# Substitutions in a nanobody against a bacterial PTS EIIB type-4 domain-containing protein

The surface covered by this nanobody is a β-strand flanked by two helices and their neighbouring loops. It belongs to a bacterial PTS EIIB type-4 domain-containing protein, which the nanobody meets with its CDR2 and CDR3 loops.

Target sequence: MSVVLARIDNRLIHGQVLEAWVPHTQADCIVVASDKVAGEPLRRAVMTASVPKNIKLVIGGLTELAELVRQGMFAGRRVLLLFETSADALQGHRLGLPFDRLNLGNMHAGAGKLRCSCTISLDDDDIVNLRRLEEEQGVKIVSQCIPADRERPWRKLVQTGA

Starting nanobody: QVQLQESGGGLVQAGDSLRLSCTTSGSTFSDYSFGWFRQAPGEEREFGASITDEGYTLYADSVKGRFTISRDNAKNTVYLQMNSLKAEDTAVYYCAASEVFVSATLRAYAYWGQGTQVTVSS

Predicted complex (target, then binder):
């Protein structure tokens, strides 16, 4: 399993992912790691309909996906791993989802800019979760909405030092 | 458009084995993940086991080591082999299917069978 991108994006699968990140990373598999999506059948149906047939889509809960990773389900795959929230990313990493870099896309959705911009707002829980990923788990965290954008260290988004 | 039909339920003694089958109609069987769920009287329906389209499996702790889920794509059939049955395994057993979702959660599954009764007497 090669996680070619691990990203937090509260929209999960949308144009930035499908049209920019998938081609850029050469991903052949998208994994949506979310316990919450189980309760959102319309959202699952939209994601299923939007992903090209040549890309494998797997949507699953965090514990279930971590177990399937251990079983080798994603062996040989180039995986684009999506989380809806910072809490899901932290818990997924603790459970053994194998990423050492995390990309911040859309978080706490708001009005996007006319140019390919993500809207990122971090609350106190996000800051705690991202610090734990970085400091306890050794994950490098950057914001980069699309591949054409400059990577920025995530701490540039923080309004208060911790 | 997947229709599921369970069979193989019945009355057995504690310690016995039983094999449930879930047959699907349609040529899309190989694209689906499947799960077996169960519901005891007065209880909520609970996860037992699931199998992905590629054959990877998940089990509830209560059945791990005793139950085995398997699939035969040529026969469009999913099986649940239940060994060392206990009285607490008494329930209606339901087969369920989902396209891309891999979860122990009921809401993950869009298609459900009618259920088959398994009764384990002591």
């Amino acid at each position: 399993m090669s996680v070619v991108l691990a990203r937090i994006d509260n929209r999960l699968i949308h144009g930035q992912v499908l049209e920019a990140w998938v081609p850029h990373t050469q991903a052949d598999c998208i994994v949506v790691a979310s316990d919450k999506v189980a309760g959102e059948p319309l959202r699952r149906a939209v994601m299923t309909a939007s992903v090209p047939k040549n890309i494998k889509l797997v949507i699953g809960g965090l514990t279930e996906l971590a177990e399937l990773v251990r079983q080798g389900m994603f062996a040989g795959r180039r995986v684009l791993l999506l989380f809806e929230t910072s809490a899901d990313a932290l818990q997924g990493h603790r459970l053994g989802l194998p990423f050492d870099r995390l990309n911040l896309g859309n978080m706490h959705a708001g009005a996007g800019k006319l140019r390919c911009s993500c809207t990122i707002s971090l609350d106190d829980d996000d800051i705690v979760n991202l610090r734990r990923l970085e400091e306890e788990q050794g994950v490098k965290i950057v914001s980069q909405c699309i591949p054409a954008d400059r990577e920025r260290p995530w701490r540039k988004l923080v309004q208060t030092g911790a | 458009q997947v229709q599921l039909q369970e069979s193989g339920g019945g009355l057995v003694q504690a310690g016995d084995s039983l094999r449930l089958s879930c047959t699907t109609s349609g040529s899309t069987f190989s694209d689906y993940s499947f799960g077996w769920f169960r519901q005891a009287p007065g209880e909520e329906r609970e996860f037992g086991a699931s199998i992905t389209d590629e054959g990877y499996t998940l089990y509830a702790d209560s059945v791990k080591g005793r139950f085995t889920i398997s699939r035969d794509n040529a026969k469009n059939t999913v099986y649940l082999q239940m060994n060392s049955l206990k009285a607490e395994d008494t329930a209606v057993y339901y087969c369920a299917a989902s396209e891309v979702f891999v979860s122990a959660t009921l809401r993950a599954y869009a298609y459900w069978g009618q259920g088959t009764q398994v009764t384990v007497s002591s």

All structures and binding effects described here are computed predictions rather than measurements. Residues are numbered sequentially along each chain, not by an antibody scheme.

In the starting complex, CDR3 pairs its backbone with target I59 in the strand and reaches the helix bearing A38 and R44. CDR2 covers the other helix, around target L68, and forms salt bridges with target K56 and R77. Each trial alters the running best and is compared with it.

## Trial 1: F101E

Binder F101, in CDR3, rests against target A38, R44, I59 and G60. With glutamate in its place, predicted binding is weaker, and the starting design stands.

E101 forms a salt bridge with R44 but gives up the ring's other contacts. Binder V100 also loses its backbone hydrogen bond to target I59, and binder T52 leaves target L68. The charge pair probably cannot repay the lost packing and strand pairing.

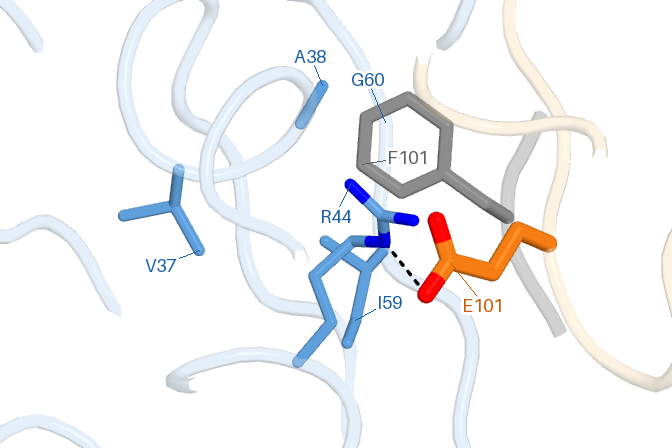
F101E near target V37, A38, R44, I59 and G60, with the old side chain gray, the new one orange and target residues blue. Each close-up shows one of several predicted models, with close polar atoms joined by dashes; the text goes by what most predictions agree on, which may be fewer bonds.

## Trial 2: A104S/A108G

Two CDR3 alanines change together: A104, which grazes target E64, and A108, which grazes target A38 and R44. The pair ranks better and becomes the running best.

S104 hydrogen-bonds to E64 through both side chain and backbone, and the G108 backbone bonds to R44, although binder F101 loses touch with target I59. The added hydroxyl and glycine's flexibility may both help, but their contributions cannot be separated.

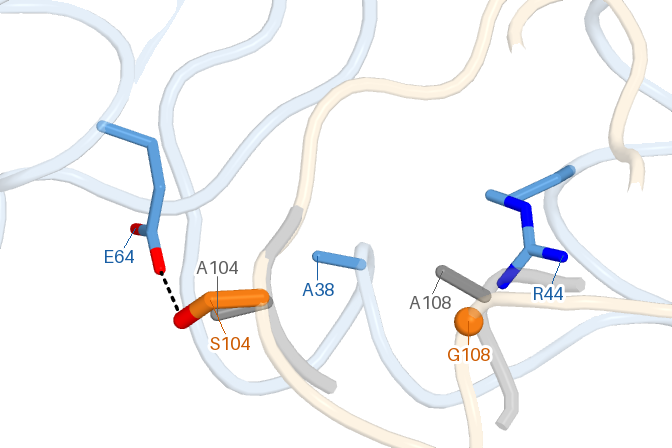
A104S/A108G with target A38, R44 and E64.

## Trial 3: Y56R

Binder Y56, in CDR2, lies across target Q71, G72 and M73 and hydrogen-bonds to the G72 backbone. Arginine here makes a far poorer predicted binder, so tyrosine stays.

The variant cannot be placed reliably on the target, leaving its contacts unknown. A flexible, charged chain is plausibly a poor replacement for a flat ring against this loop.

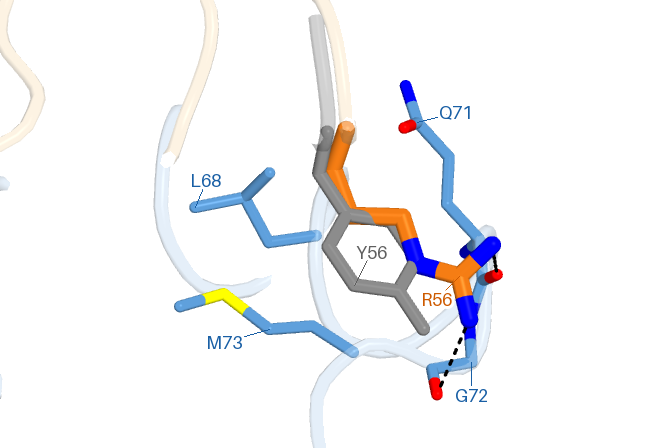
Y56R with target L68, Q71, G72 and M73.

## Trial 4: L58H

Histidine replaces binder L58, which sits against target E64, E67 and L68. The design ranks far worse and is set aside.

H58 touches and hydrogen-bonds to E67 but no longer packs against E64 or L68. Despite its acidic residues, this helix face seems to favor a nonpolar partner that covers the leucine and the carbon stems of the glutamates.

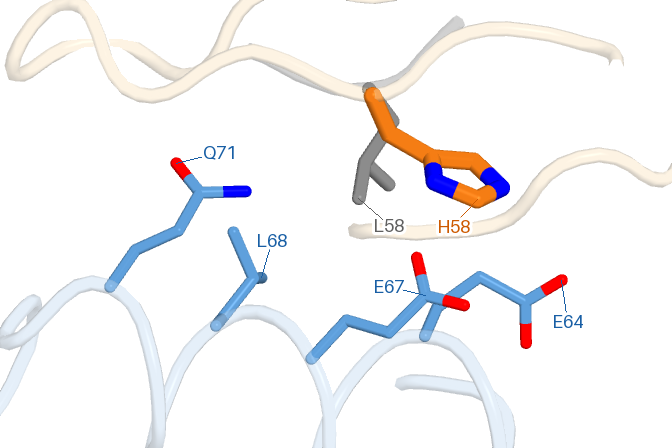
L58H beside target E64, E67, L68 and Q71.

## Trial 5: G108H

Binder G108, whose backbone hydrogen-bonds to target R44, becomes histidine. Predicted binding is much weaker, and glycine is retained.

H108 keeps that bond and meets target A38 and G39, while binder F101 gains contact with target I59 and G60. However, binder V102 loses its backbone bond to I59, and binder V100 and R107 lose their packing with target L57 and G39, respectively. Making room for the ring probably shifts the loop.

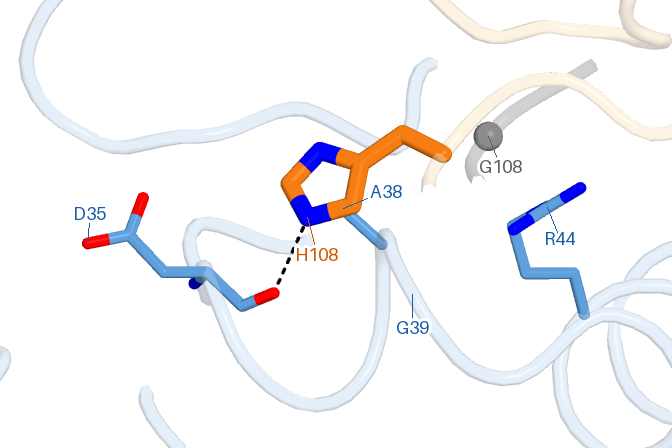
G108H among target D35, A38, G39 and R44.

## Trial 6: A110D

Binder A110, in CDR3, has no lasting contact with the target. The aspartate variant outperforms the running best in silico and is carried forward.

D110 forms a salt bridge with target R44. The backbone bond from binder G108 to R44 disappears, and binder F101 regains target I59. Unlike F101E, this substitution supplies an acid without sacrificing a packing residue, which likely explains the different outcomes.

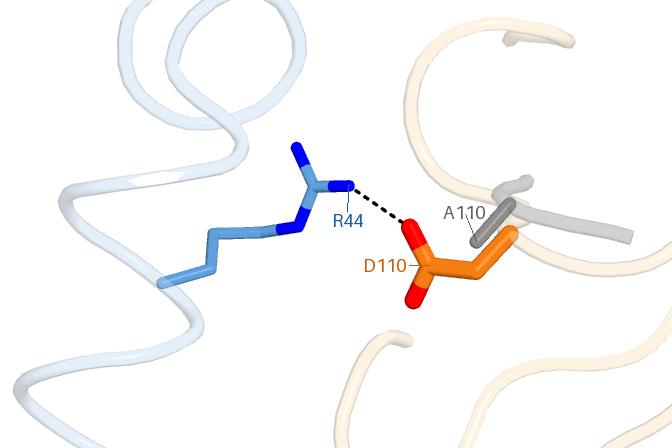
A110D with target R44.

## Trial 7: S98V

Valine replaces binder S98, a CDR3 residue that makes no persistent target contact. The ranking is about the same, and serine stays.

V98 does not engage the target either, which may explain the indifference. Binder V100 loses its packing against target I59 at no evident cost.

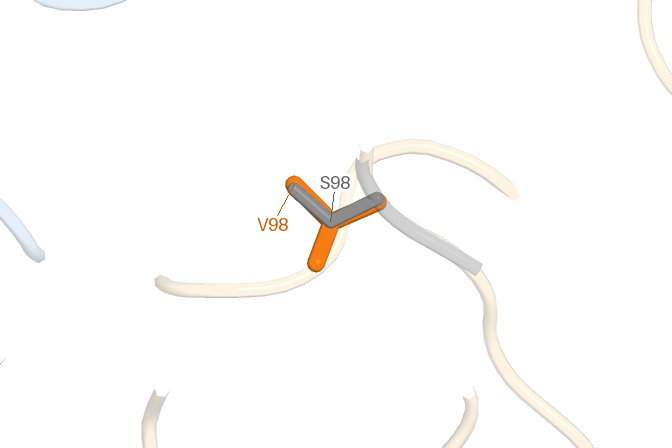
S98V, with no target residue close enough to be drawn.

## Trial 8: F101V

Binder F101, now touching target A38, R44 and I59, becomes valine. The result is superior by the score and takes over as the running best.

V101 leans on R44 alone, but its neighbour V102 gains contacts with target V58 and L65. A compact, β-branched residue may let this segment settle against the target's strand. Glutamate, also smaller than phenylalanine, ranked worse, so shape and nonpolar character probably matter along with size.

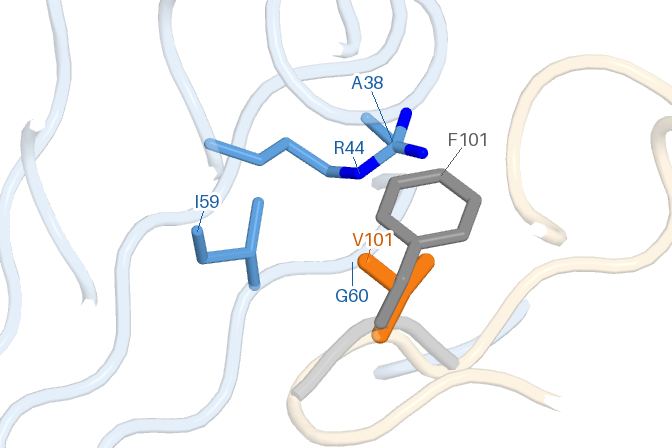
F101V near target A38, R44, I59 and G60.

## Trial 9: V100Y

Binder V100 contacts target L57 and I59 and pairs with the I59 backbone. Tyrosine leaves predicted binding essentially unchanged and is not adopted.

Y100 keeps the backbone bond and the L57 contact, exchanges packing against I59 for target T48, and hydrogen-bonds to target K53. Binder V102 adds a backbone bond to target G61. The contacts do not explain why these additions bring no benefit.

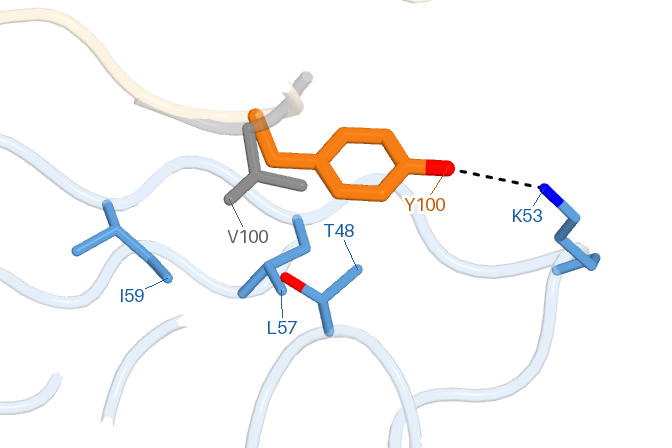
V100Y with target T48, K53, L57 and I59.

## Trial 10: R107K

Binder R107 lies against target G39 and hydrogen-bonds to that residue's backbone, while its own backbone bonds to target R44. The lysine variant ranks about level, so arginine remains.

K107 loses only the hydrogen bond to G39, suggesting that this bond contributes little.

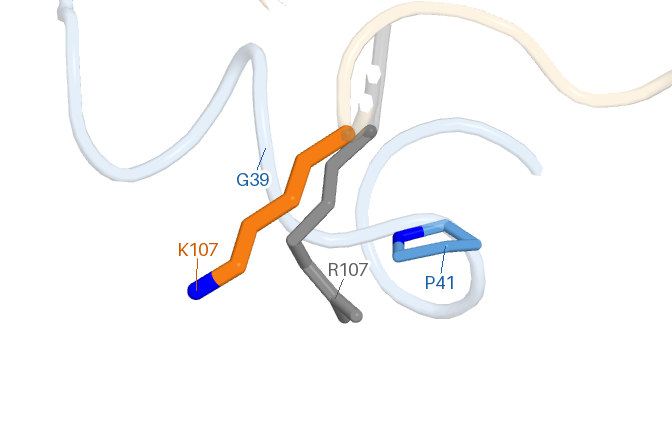
R107K beside target G39 and P41.

## Trial 11: D31E

Binder D31, in CDR1, lacks a stable target contact. Lengthening it to glutamate gives a comparable predicted binder, and the running best is unchanged.

E31 also finds no steady partner, so the target probably senses little difference.

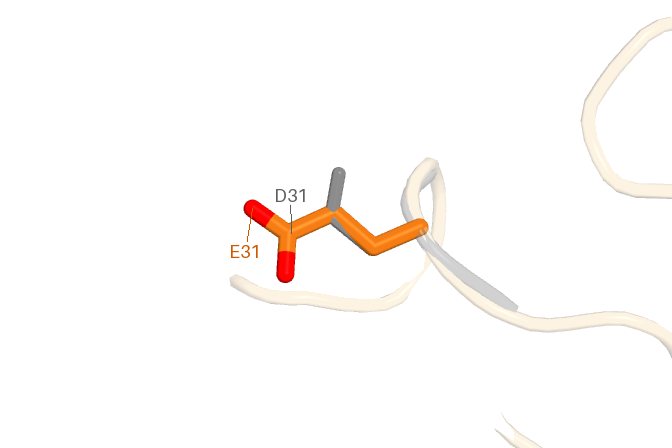
D31E, with no target residue near enough to show.

## Trial 12: G108M

Methionine replaces binder G108, which now only brushes target A38 and R44. The variant underperforms in silico and is dropped.

M108 nestles against target V37, A38 and R44, and binder V100 reaches target T48. In exchange, binder T52, V101 and V102 lose contact with target L68, R44 and L65, respectively. As with histidine, local gains from a large side chain appear to disturb the fit elsewhere.

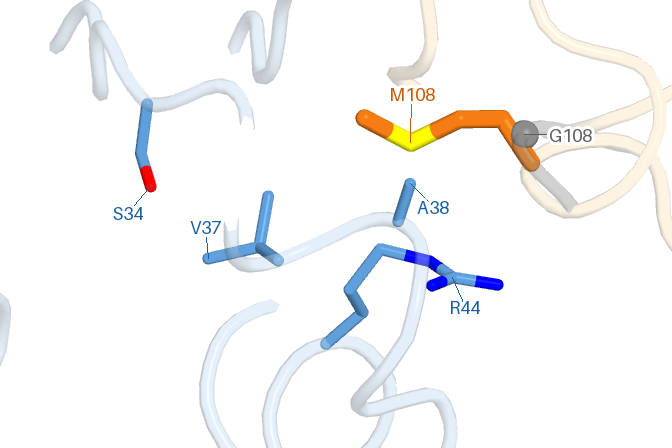
G108M among target S34, V37, A38 and R44.

## Trial 13: E99L/V100Y

Binder E99, which skims target T48, becomes leucine, while binder V100, against target L57 and I59, becomes tyrosine. The pair is roughly equivalent to the running best by the score, and neither substitution is kept.

Both new side chains meet T48, and Y100 retains the L57 contact and the backbone bond to I59. Binder V102 again bonds to target G61. Lost packing, between position 100 and I59 and between binder T52 and target L68, may offset these gains.

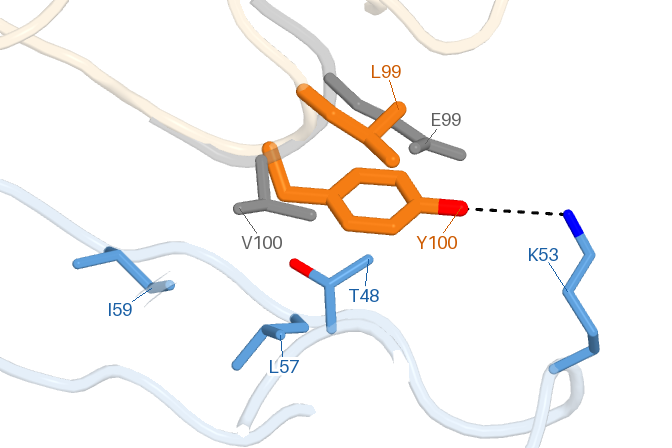
E99L/V100Y with target T48, K53, L57 and I59.

## Trial 14: T57N

Binder T57 hydrogen-bonds through its backbone to target Q71. With asparagine, predicted binding holds steady, and threonine stays.

N57 makes the same bond, presumably because this backbone interaction depends little on the side chain.

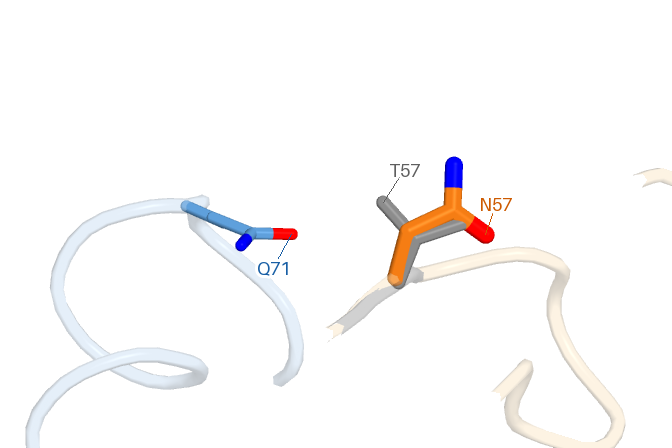
T57N with target Q71.

## Trial 15: Y56F/R107G

Binder Y56 covers target Q71, G72 and M73 and hydrogen-bonds to G72, while binder R107 engages target G39 and R44. Changed to phenylalanine and glycine, respectively, they give a design that ranks about the same and is not carried forward.

F56 preserves the ring contacts without the hydrogen bond, and G107 keeps only the backbone bond to R44. Unless opposing effects cancel, both the tyrosine hydroxyl and the arginine side chain seem dispensable.

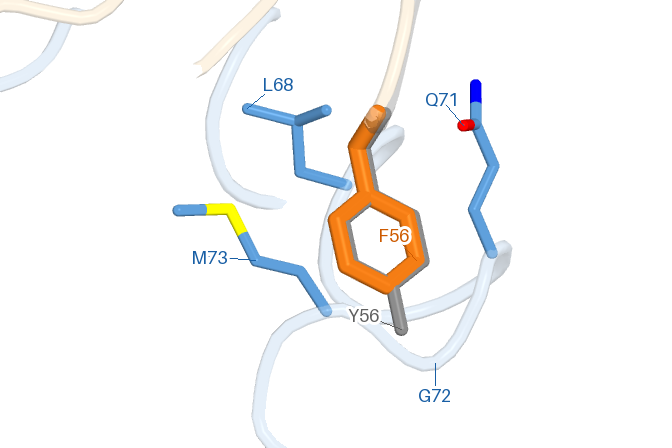
Y56F with target L68, Q71, G72 and M73.

## The final design: F101V/A104S/A108G/A110D

The overall best is the design from trial 8. It ranks far better than the starting nanobody, and its interface is predicted with confidence.

Final sequence: QVQLQESGGGLVQAGDSLRLSCTTSGSTFSDYSFGWFRQAPGEEREFGASITDEGYTLYADSVKGRFTISRDNAKNTVYLQMNSLKAEDTAVYYCAASEVVVSSTLRGYDYWGQGTQVTVSS

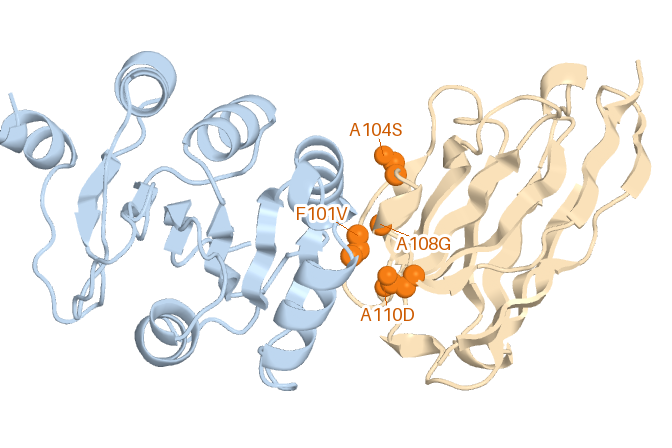
The whole final complex, with the target pale blue, the binder pale orange and side chains that differ from the start as orange spheres.

## What this target wants from a binder

The predictions favor a CDR3 that pairs its backbone with target I59 through binder positions 100 and 102, with a compact, nonpolar valine between them. Binder V102 also covers target V58, L65 and L68, while position 100 accepts valine or tyrosine. Aspartate at binder 110 complements target R44. Serine at binder 104, facing target E64, and glycine at binder 108 are favored as a pair.

In CDR2, the predictions favor an aromatic ring at 56 against the target's loop and a nonpolar leucine at 58 against its helix. Binder T52 adds packing, and binder D53 and E54 pair with target K56 and R77, though these positions are untested.

The binder substitutions to avoid, as computed, are arginine at 56, histidine at 58, glutamate at 101 and bulky residues at 108. Those tried at 31, 57, 98, 99 and 107 make little difference. On this surface, a new contact seems most useful when the strand pairing and nonpolar packing survive it.